Student: The target is a ThuA-like domain-containing protein, with this sequence: MDAPFGTNWTTHTRTGQMQRTPFWMLLLVISWSMAVASHAAEKRLLLLGQGPDGHPRLTHEYRAGVRVVARCLQSHPDVKLRVVSADGSWPEGPDLIRQADAVVLFLSEGAKWLQQDARRFQAFAQLAQRRGGLVVLHWGMGTRPANYIDRFLQLFGACHGGQDRKYQVVQRVARIAPPAHPVTSGIKDFDIRDEFYYRLKRVRSASPPTPLLTVPIDGRREMVAWAWQRPDGGRSFGFSGLHFHENWARVEYRRLVVQGVLWTLQLPIPADGLAVGITPEDLRLKRP

The starting minibinder is: MDLSDLELEDGDTYEFYQKAYDPDDNTLYVTYIVRRPDGSIYYDTLEKNLTTGERRKVRQPYRH

Co-folded model of the target and the binder:
């Protein structure tokens, strides 16, 4: 009763039997795939501040500034934060940068600082090569010596550097640059007083940085924030304001910076802008 | 606080830079950029502690 009938007719039935994978193996594969997809959603953000650099109190507040960014993002389900004061030689820096998906640079003469340690520069270059996010704020884009400009441009798209660098304290209406960009979602033109770096050195690229925010200075409309889709496939964002620490109280500033960070992480930005609420306590300098 | 607290010398020029309040120490900070005839440049900050009434001037080298 076994062979011929079962072979021909039930061979296709039994072909299904011999060829069928066990049901529990299919469930195992589905479960494994769901777990892997869930784990891959997390982005690692490294926030780099610094101790005082000789600017007056409540200006160039690098540690307090990056803590405001951290406060705005601490409940974000897809972002894991690390806040660091990158002081002195900072020997752990290259390893921390290698672990990051994006870095925020808010510290003294960042274009120079980045290149004063070859291992640190290599870690940033490797982050860019793996399509990592690069964010730079205020003096983080800066160098007094001009020899640190060109390599910085290749990572961040613009630089405030050299003897001919331009900066000025102004009170002006900052204008959202057309066309609309996700980083400026939920931000309209606003009055602000800050020290802006302007007439920034810019990378030569077939796909140059996109202006996000402009301010009229010295008779021209000057780019003070930009987004850059890099040739390596990663993203850079820069903002040359944030000299005065009190400006973190402005929703427009927090939205611009935090949405710039999310954009460099390739995370979605709400069309009406991210909620970036803080308390007055979040703005404190935080004494030891 | 007033401009006499800057203790300007002959030939000095000044410009307003910042007025800020720090709730951590309840202190008002008013900073000017002061330029000396010899070309040196400073941040001069007038501080007033609003709890004690104490006033002082703190000078820092200009750094840009």
């Amino acid at each position: 009763m076994d062979a011929p009938f079962g072979t021909n007719w039930t061979t296709h039935t039994r072909t299904g039997q011999m060829q069928r994978t066990p049901f529990w193996m299919l469930l195992l594969v589905i479960s494994w795939s769901m777990a892997v997809a869930s784990h891959a959603a997390e982005k690692r953000l490294l926030l780099l501040g610094q101790g005082p650099d000789g600017h007056p109190r409540l200006t160039h507040e690098y540690r307090a500034g990056v803590r405001v960014v951290a406060r705005c993002l601490q409940s974000h389900p897809d972002v894991k934060l690390r806040v660091v004061s990158a002081d002195g030689s900072w020997p752990e820096g290259p390893d921390l940068i290698r672990q990051a998906d994006a870095v925020v640079l808010f510290l003294s003469e960042g274009a120079k600082w980045l290149q004063q340690d070859a291992r640190r520069f290599q870690a940033f270059a490797q982050l860019a090569q793996r399509r990592g996010g690069l964010v730079v704020l205020h003096w983080g884009m800066g160098t007094r010596p001009a020899n640190y400009i060109d390599r910085f441009l290749q990572l961040f798209g613009a630089c405030h550097g050299g003897q001919d660098r331009k900066y000025q304290v102004v009170q002006r209406v900052a204008r959202i640059a057309p066309p609309a960009h996700p980083v400026t979602s939920g931000i309209k033109d606003f009055d602000i007083r800050d020290e802006f770096y302007y007439r920034l050195k810019r990378v030569r690229s077939a796909s140059p940085p996109t202006p996000l925010l402009t301010v009229p200075i010295d008779g021209r409309r000057e780019m003070v924030a930009w987004a850059w889709q890099r040739p390596d496939g990663g993203r850079s964002f820069g903002f040359s304001g944030l000299h005065f620490h009190e400006n973190w109280a402005r929703v427009e500033y927090r939205r611009l910076v935090v949405q710039g960070v999310l954009w460099t992480l390739q995370l979605p930005i709400p069309a009406d802008g991210l909620a970036v609420g803080i308390t007055p306590e979040d703005l404190r300098l935080k004494r030891p | 606080m007033d401009l006499s607290d800057l203790e300007l010398e002959d030939g000095d020029t000044y410009e307003f830079y910042q007025k800020a309040y720090d709730p951590d120490d309840n202190t008002l900070y008013v900073t000017y950029i002061v330029r000396r005839p010899d070309g040196s440049i400073y941040y001069d900050t007038l501080e007033k502690n609003l709890t004690t009434g104490e006033r002082r001037k703190v000078r820092q080298p200009y750094r840009h």

Tutor: Every structure and binding outcome here is a computational prediction, not a measurement.

Student: What does the swap Y43F do in the binder?

Tutor: Predicted binding stays about the same. On the binder's third strand, either ring rests against target P56, so the hydroxyl seems dispensable. The starting design remains the current lead.

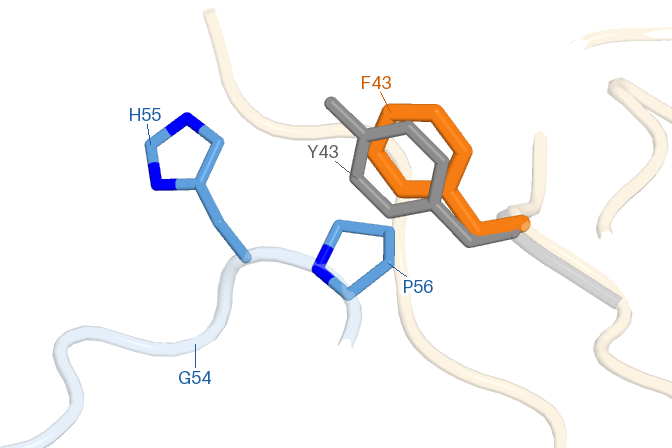
Y43F beside target G54, H55 and P56, with the old side chain gray, the new one orange and target residues blue. Each close-up shows one of several predicted models, with close polar atoms joined by dashes; the text follows the consensus of the predictions, so the two can differ.

Student: What about Y17W, on the first strand?

Tutor: It is predicted to diminish binding. Binder Y17 touches target V169, H243 and F244, hydrogen-bonding to H243 and, through its own backbone, to R193. The variant cannot be placed reliably. Perhaps tryptophan's double ring is too bulky here. The current lead keeps Y17.

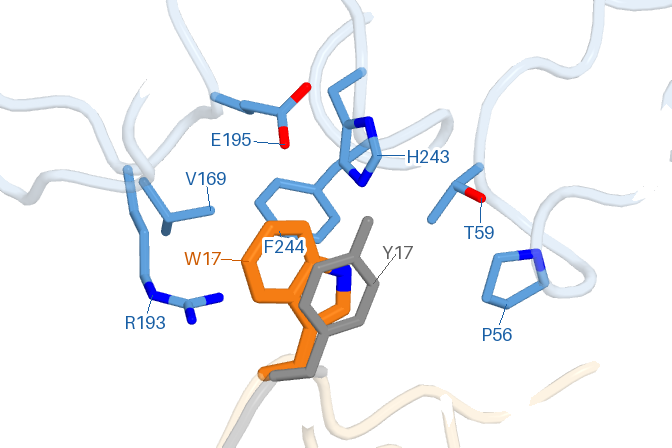
Y17W with target residues including V169, R193, H243 and F244.

Student: How do T31I and Y43Q fare together?

Tutor: They diminish predicted binding and are dropped. Binder T31, on the second strand, grazes target P56, while binder Y43 lies against it. The new contacts are uncertain. Aromatic rings pair well with proline, so losing one may hurt, but neither swap is tested alone.

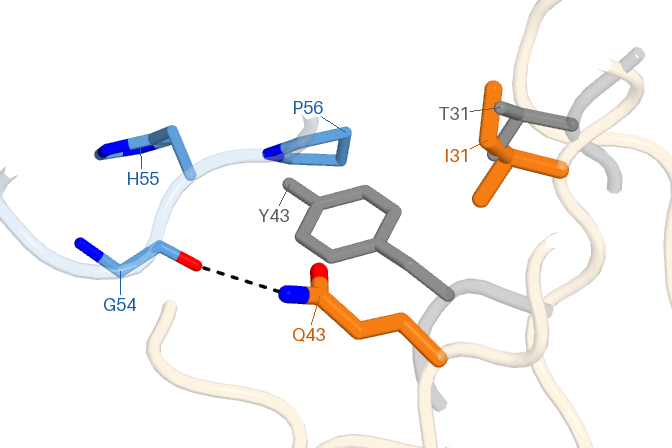
T31I and Y43Q near target G54, H55 and P56.

Student: And T45V with Q60Y?

Tutor: This step is also expected to diminish binding. Binder T45, on the third strand, has no lasting contact, whereas Q60, on the fourth, hydrogen-bonds to the backbone of target G54. No dependable arrangement emerges afterward. Tyrosine may fail to replace that bond, though valine could also contribute. Neither is kept.

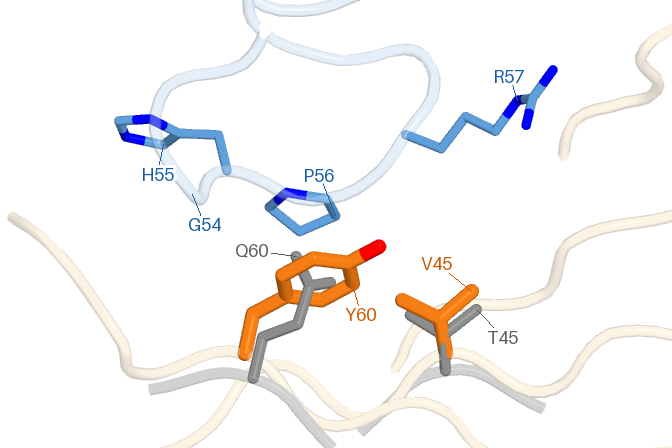
T45V and Q60Y with target G54, H55, P56 and R57.

Student: What happens with D22T and Y29Q?

Tutor: They are predicted to diminish binding sharply. From neighboring strands, binder D22 forms a salt bridge with target R57 and binder Y29 leans against it. The variant's position is unclear, but removing both the charge and the ring plausibly loosens the hold on this arginine. The current lead stands.

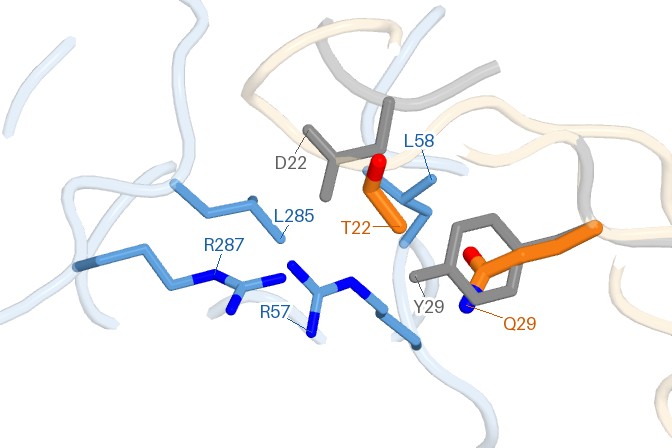
D22T and Y29Q laid onto the earlier design's pose, with target R57, L58, L285 and R287.

Student: What about H64R, at the binder's tail?

Tutor: Computed binding is essentially unchanged. Both residues touch target Y167 and bond through their backbone to target R165. Arginine also reaches target W139 and Y197, but those extra contacts bring no evident gain, so H64 stays.

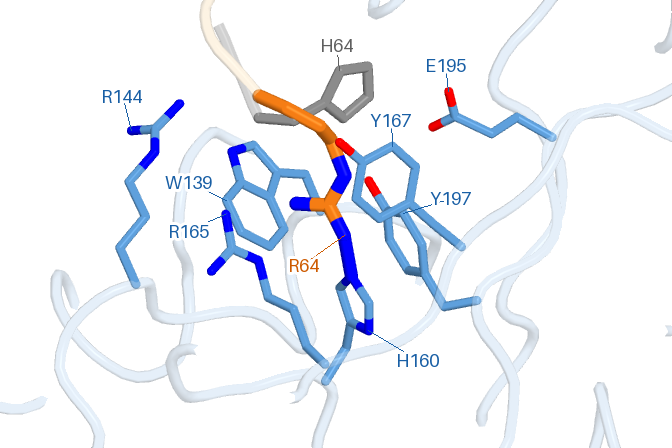
H64R among target residues including W139, R165, Y167 and Y197.

Student: What comes of Y17M together with Y43F?

Tutor: The pair is predicted to boost binding, and becomes the current lead. Binder M17 gives up target V169 and H243, keeps F244 and the bond to R193, and gains P56. Binder F43 meets target H55 as well as P56, and binder Q18 shifts its hydrogen bond from the backbone of target L58 to that of R57. Since Y43F alone is neutral, methionine probably makes the difference, perhaps by fitting more flexibly than a ring, although the swaps may cooperate.

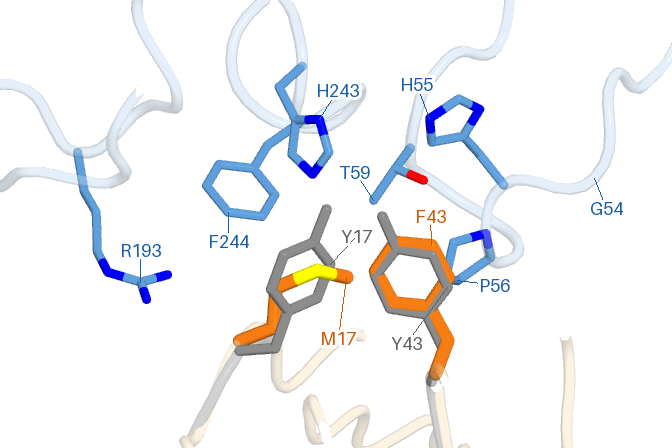
Y17M and Y43F with target residues including H55, P56, R193 and F244.

Student: From there, how do F16L and Y62W do?

Tutor: They greatly diminish predicted binding and are discarded. Binder F16, on the first strand, only brushes target R193, while Y62, in the binder's tail, hydrogen-bonds to target Y167. The variant has no trustworthy placement. Losing that bond or adding bulk might matter, but F16L could share the blame.

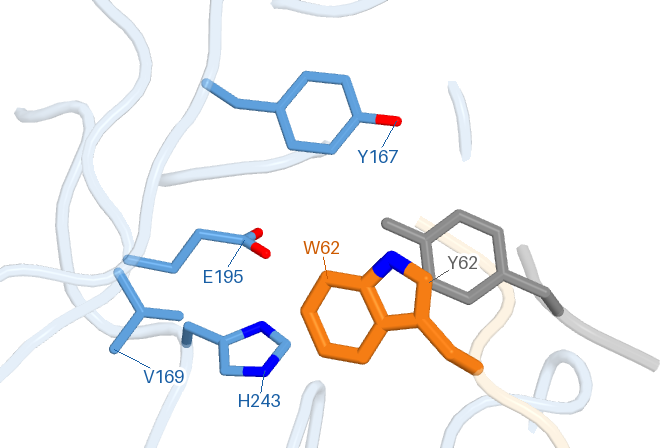
Y62W with target Y167, V169, E195 and H243.

Student: And D24A, in the loop after the first strand?

Tutor: That single swap is predicted to diminish binding severely. Binder D24 nestles against target R284 and K286, forms a salt bridge with R284, and hydrogen-bonds to the backbone of L285 and K286. Where the variant sits is uncertain, but alanine's methyl group offers neither charge nor hydrogen bonds, which likely explains the loss. D24 stays.

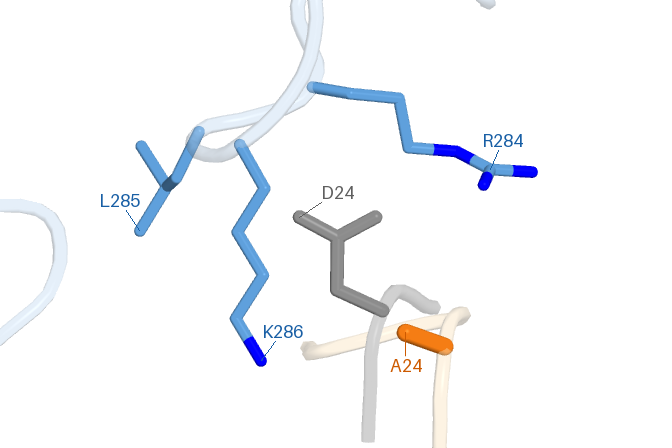
D24A laid onto the earlier design's pose, beside target R284, L285 and K286.

Student: What does R63S do in the tail?

Tutor: It boosts predicted binding and joins the current lead. Binder R63 lies along target D53, G54 and H55, hydrogen-bonding with D53 and H55, but brings its positive charge close to target R144. Serine trades those contacts for a bond from its backbone to R144. Relief of charge repulsion may outweigh what is lost.

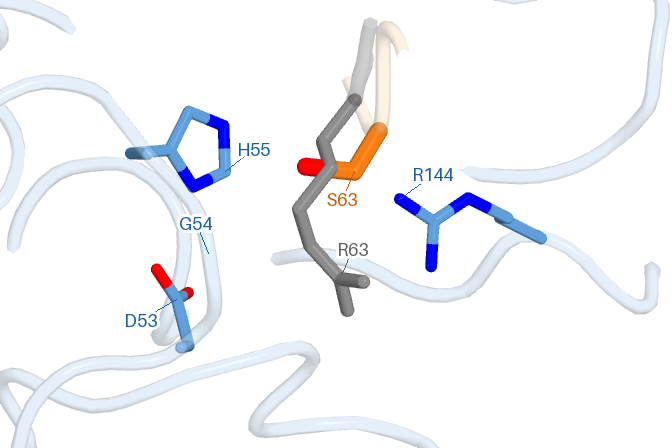
R63S with target D53, G54, H55 and R144.

Student: How about F16Y with Q18S?

Tutor: This step is expected to diminish binding markedly. Binder F16 still just skims target R193, while binder Q18 bonds to the backbone of target R57 and touches F244. The new contacts cannot be resolved. Serine may be too short to do glutamine's job, though this step does not isolate it. The current lead is unchanged.

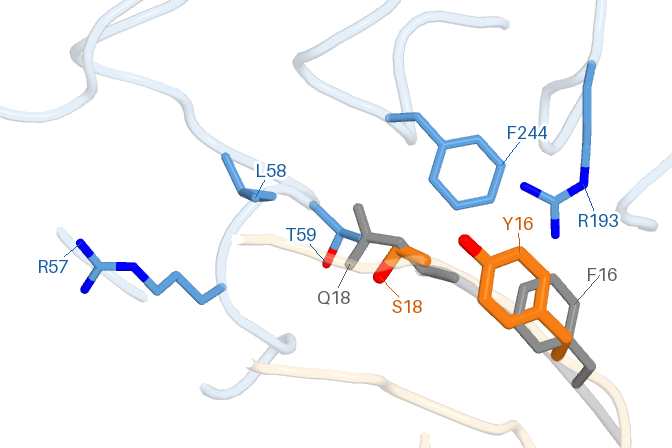
F16Y and Q18S with target R57, L58, T59, R193 and F244.

Student: What follows from D24N and F43L?

Tutor: They diminish computed binding steeply, and the binder sits differently. Binder residue 24 leaves target R284, L285 and K286 to bond with the backbone of G54. Binder residue 43 leaves target H55 and P56 for E246 and A249. The missing charge, the missing ring or both could undo the original arrangement. Neither swap carries forward.

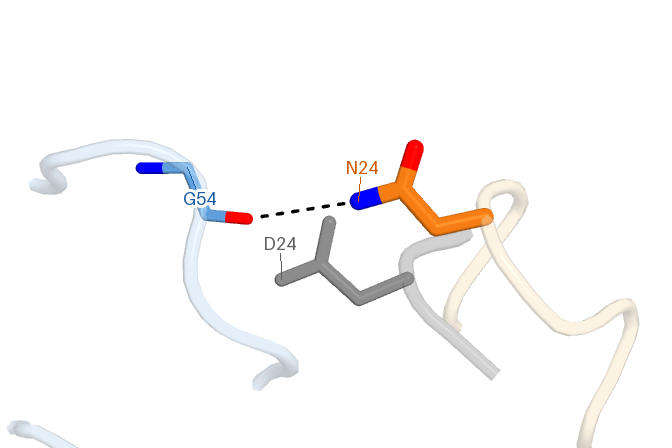
D24N near target G54, with the old binder laid onto the new pose.

Student: And F43W?

Tutor: Tryptophan is predicted to boost binding, and enters the current lead. Like phenylalanine, it lies on target H55 and P56, and binder M17 now also reaches target T59. The broader ring may cover this loop more snugly.

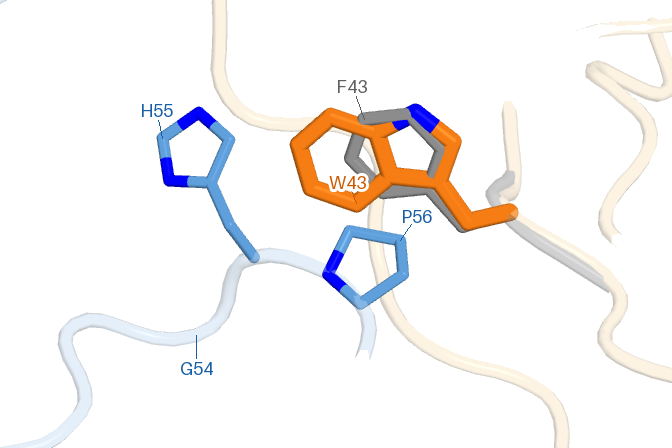
F43W beside target G54, H55 and P56.

Student: What about Y62M with H64D?

Tutor: Predicted binding holds roughly level. Binder M62 loses tyrosine's hydrogen bond to target Y167 and scarcely reaches it. Binder H64 contacts target R165, Y167 and E195; its replacement loses E195 but gains a salt bridge with R165, contact with W139, and hydrogen bonds to target H55, H60, H160 and Y197. Elsewhere, binder D25 gains a salt bridge to target R57 as binder Y29 loses its hydrogen bond there. Gains and losses may cancel, and the current lead stays.

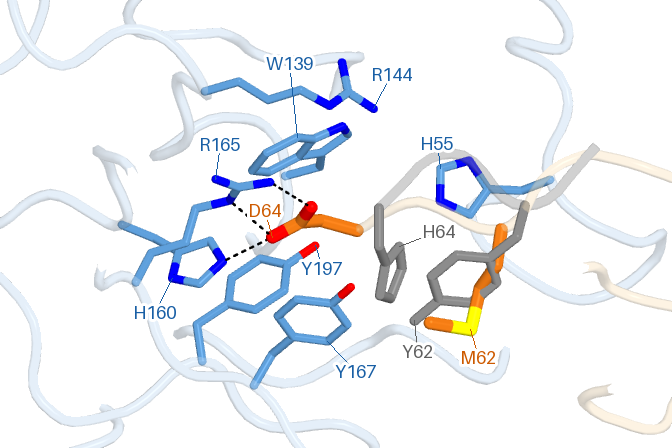
Y62M and H64D with target residues including H160, R165, Y167 and Y197.

Student: Which design comes out best overall?

Tutor: The one carrying Y17M, Y43W and R63S, which together are predicted to boost binding greatly over the start. Its sequence is: MDLSDLELEDGDTYEFMQKAYDPDDNTLYVTYIVRRPDGSIYWDTLEKNLTTGERRKVRQPYSH

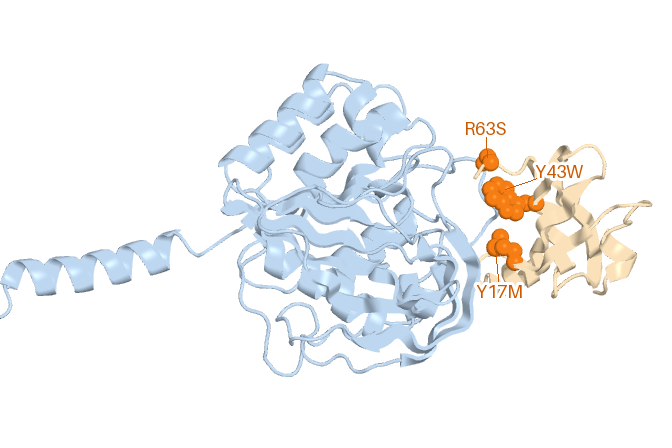
The final complex, with the target pale blue, the binder pale orange and the side chains changed from the start as orange spheres.

Student: So what does this target want from a binder?

Tutor: The predictions favor a close grip on the target loop from G54 to T59. That means a broad aromatic ring at binder position 43, over target H55 and P56, and flexible methionine at binder position 17, against target P56, T59 and F244. They also favor aspartate at binder position 24, facing target R284 and K286, and small, neutral serine at binder position 63, near target R144.

With less certainty, because the evidence comes from paired swaps, they favor keeping the binder's acidic D22 and aromatic Y29 around target R57, its Q18 and Q60 for bonds to the target backbone, and its Y62 beside target Y167. Binder position 64 appears tolerant. They disfavor tryptophan at binder position 17, arginine at 63, removing the acid at 24 and, probably, losing the ring at 43.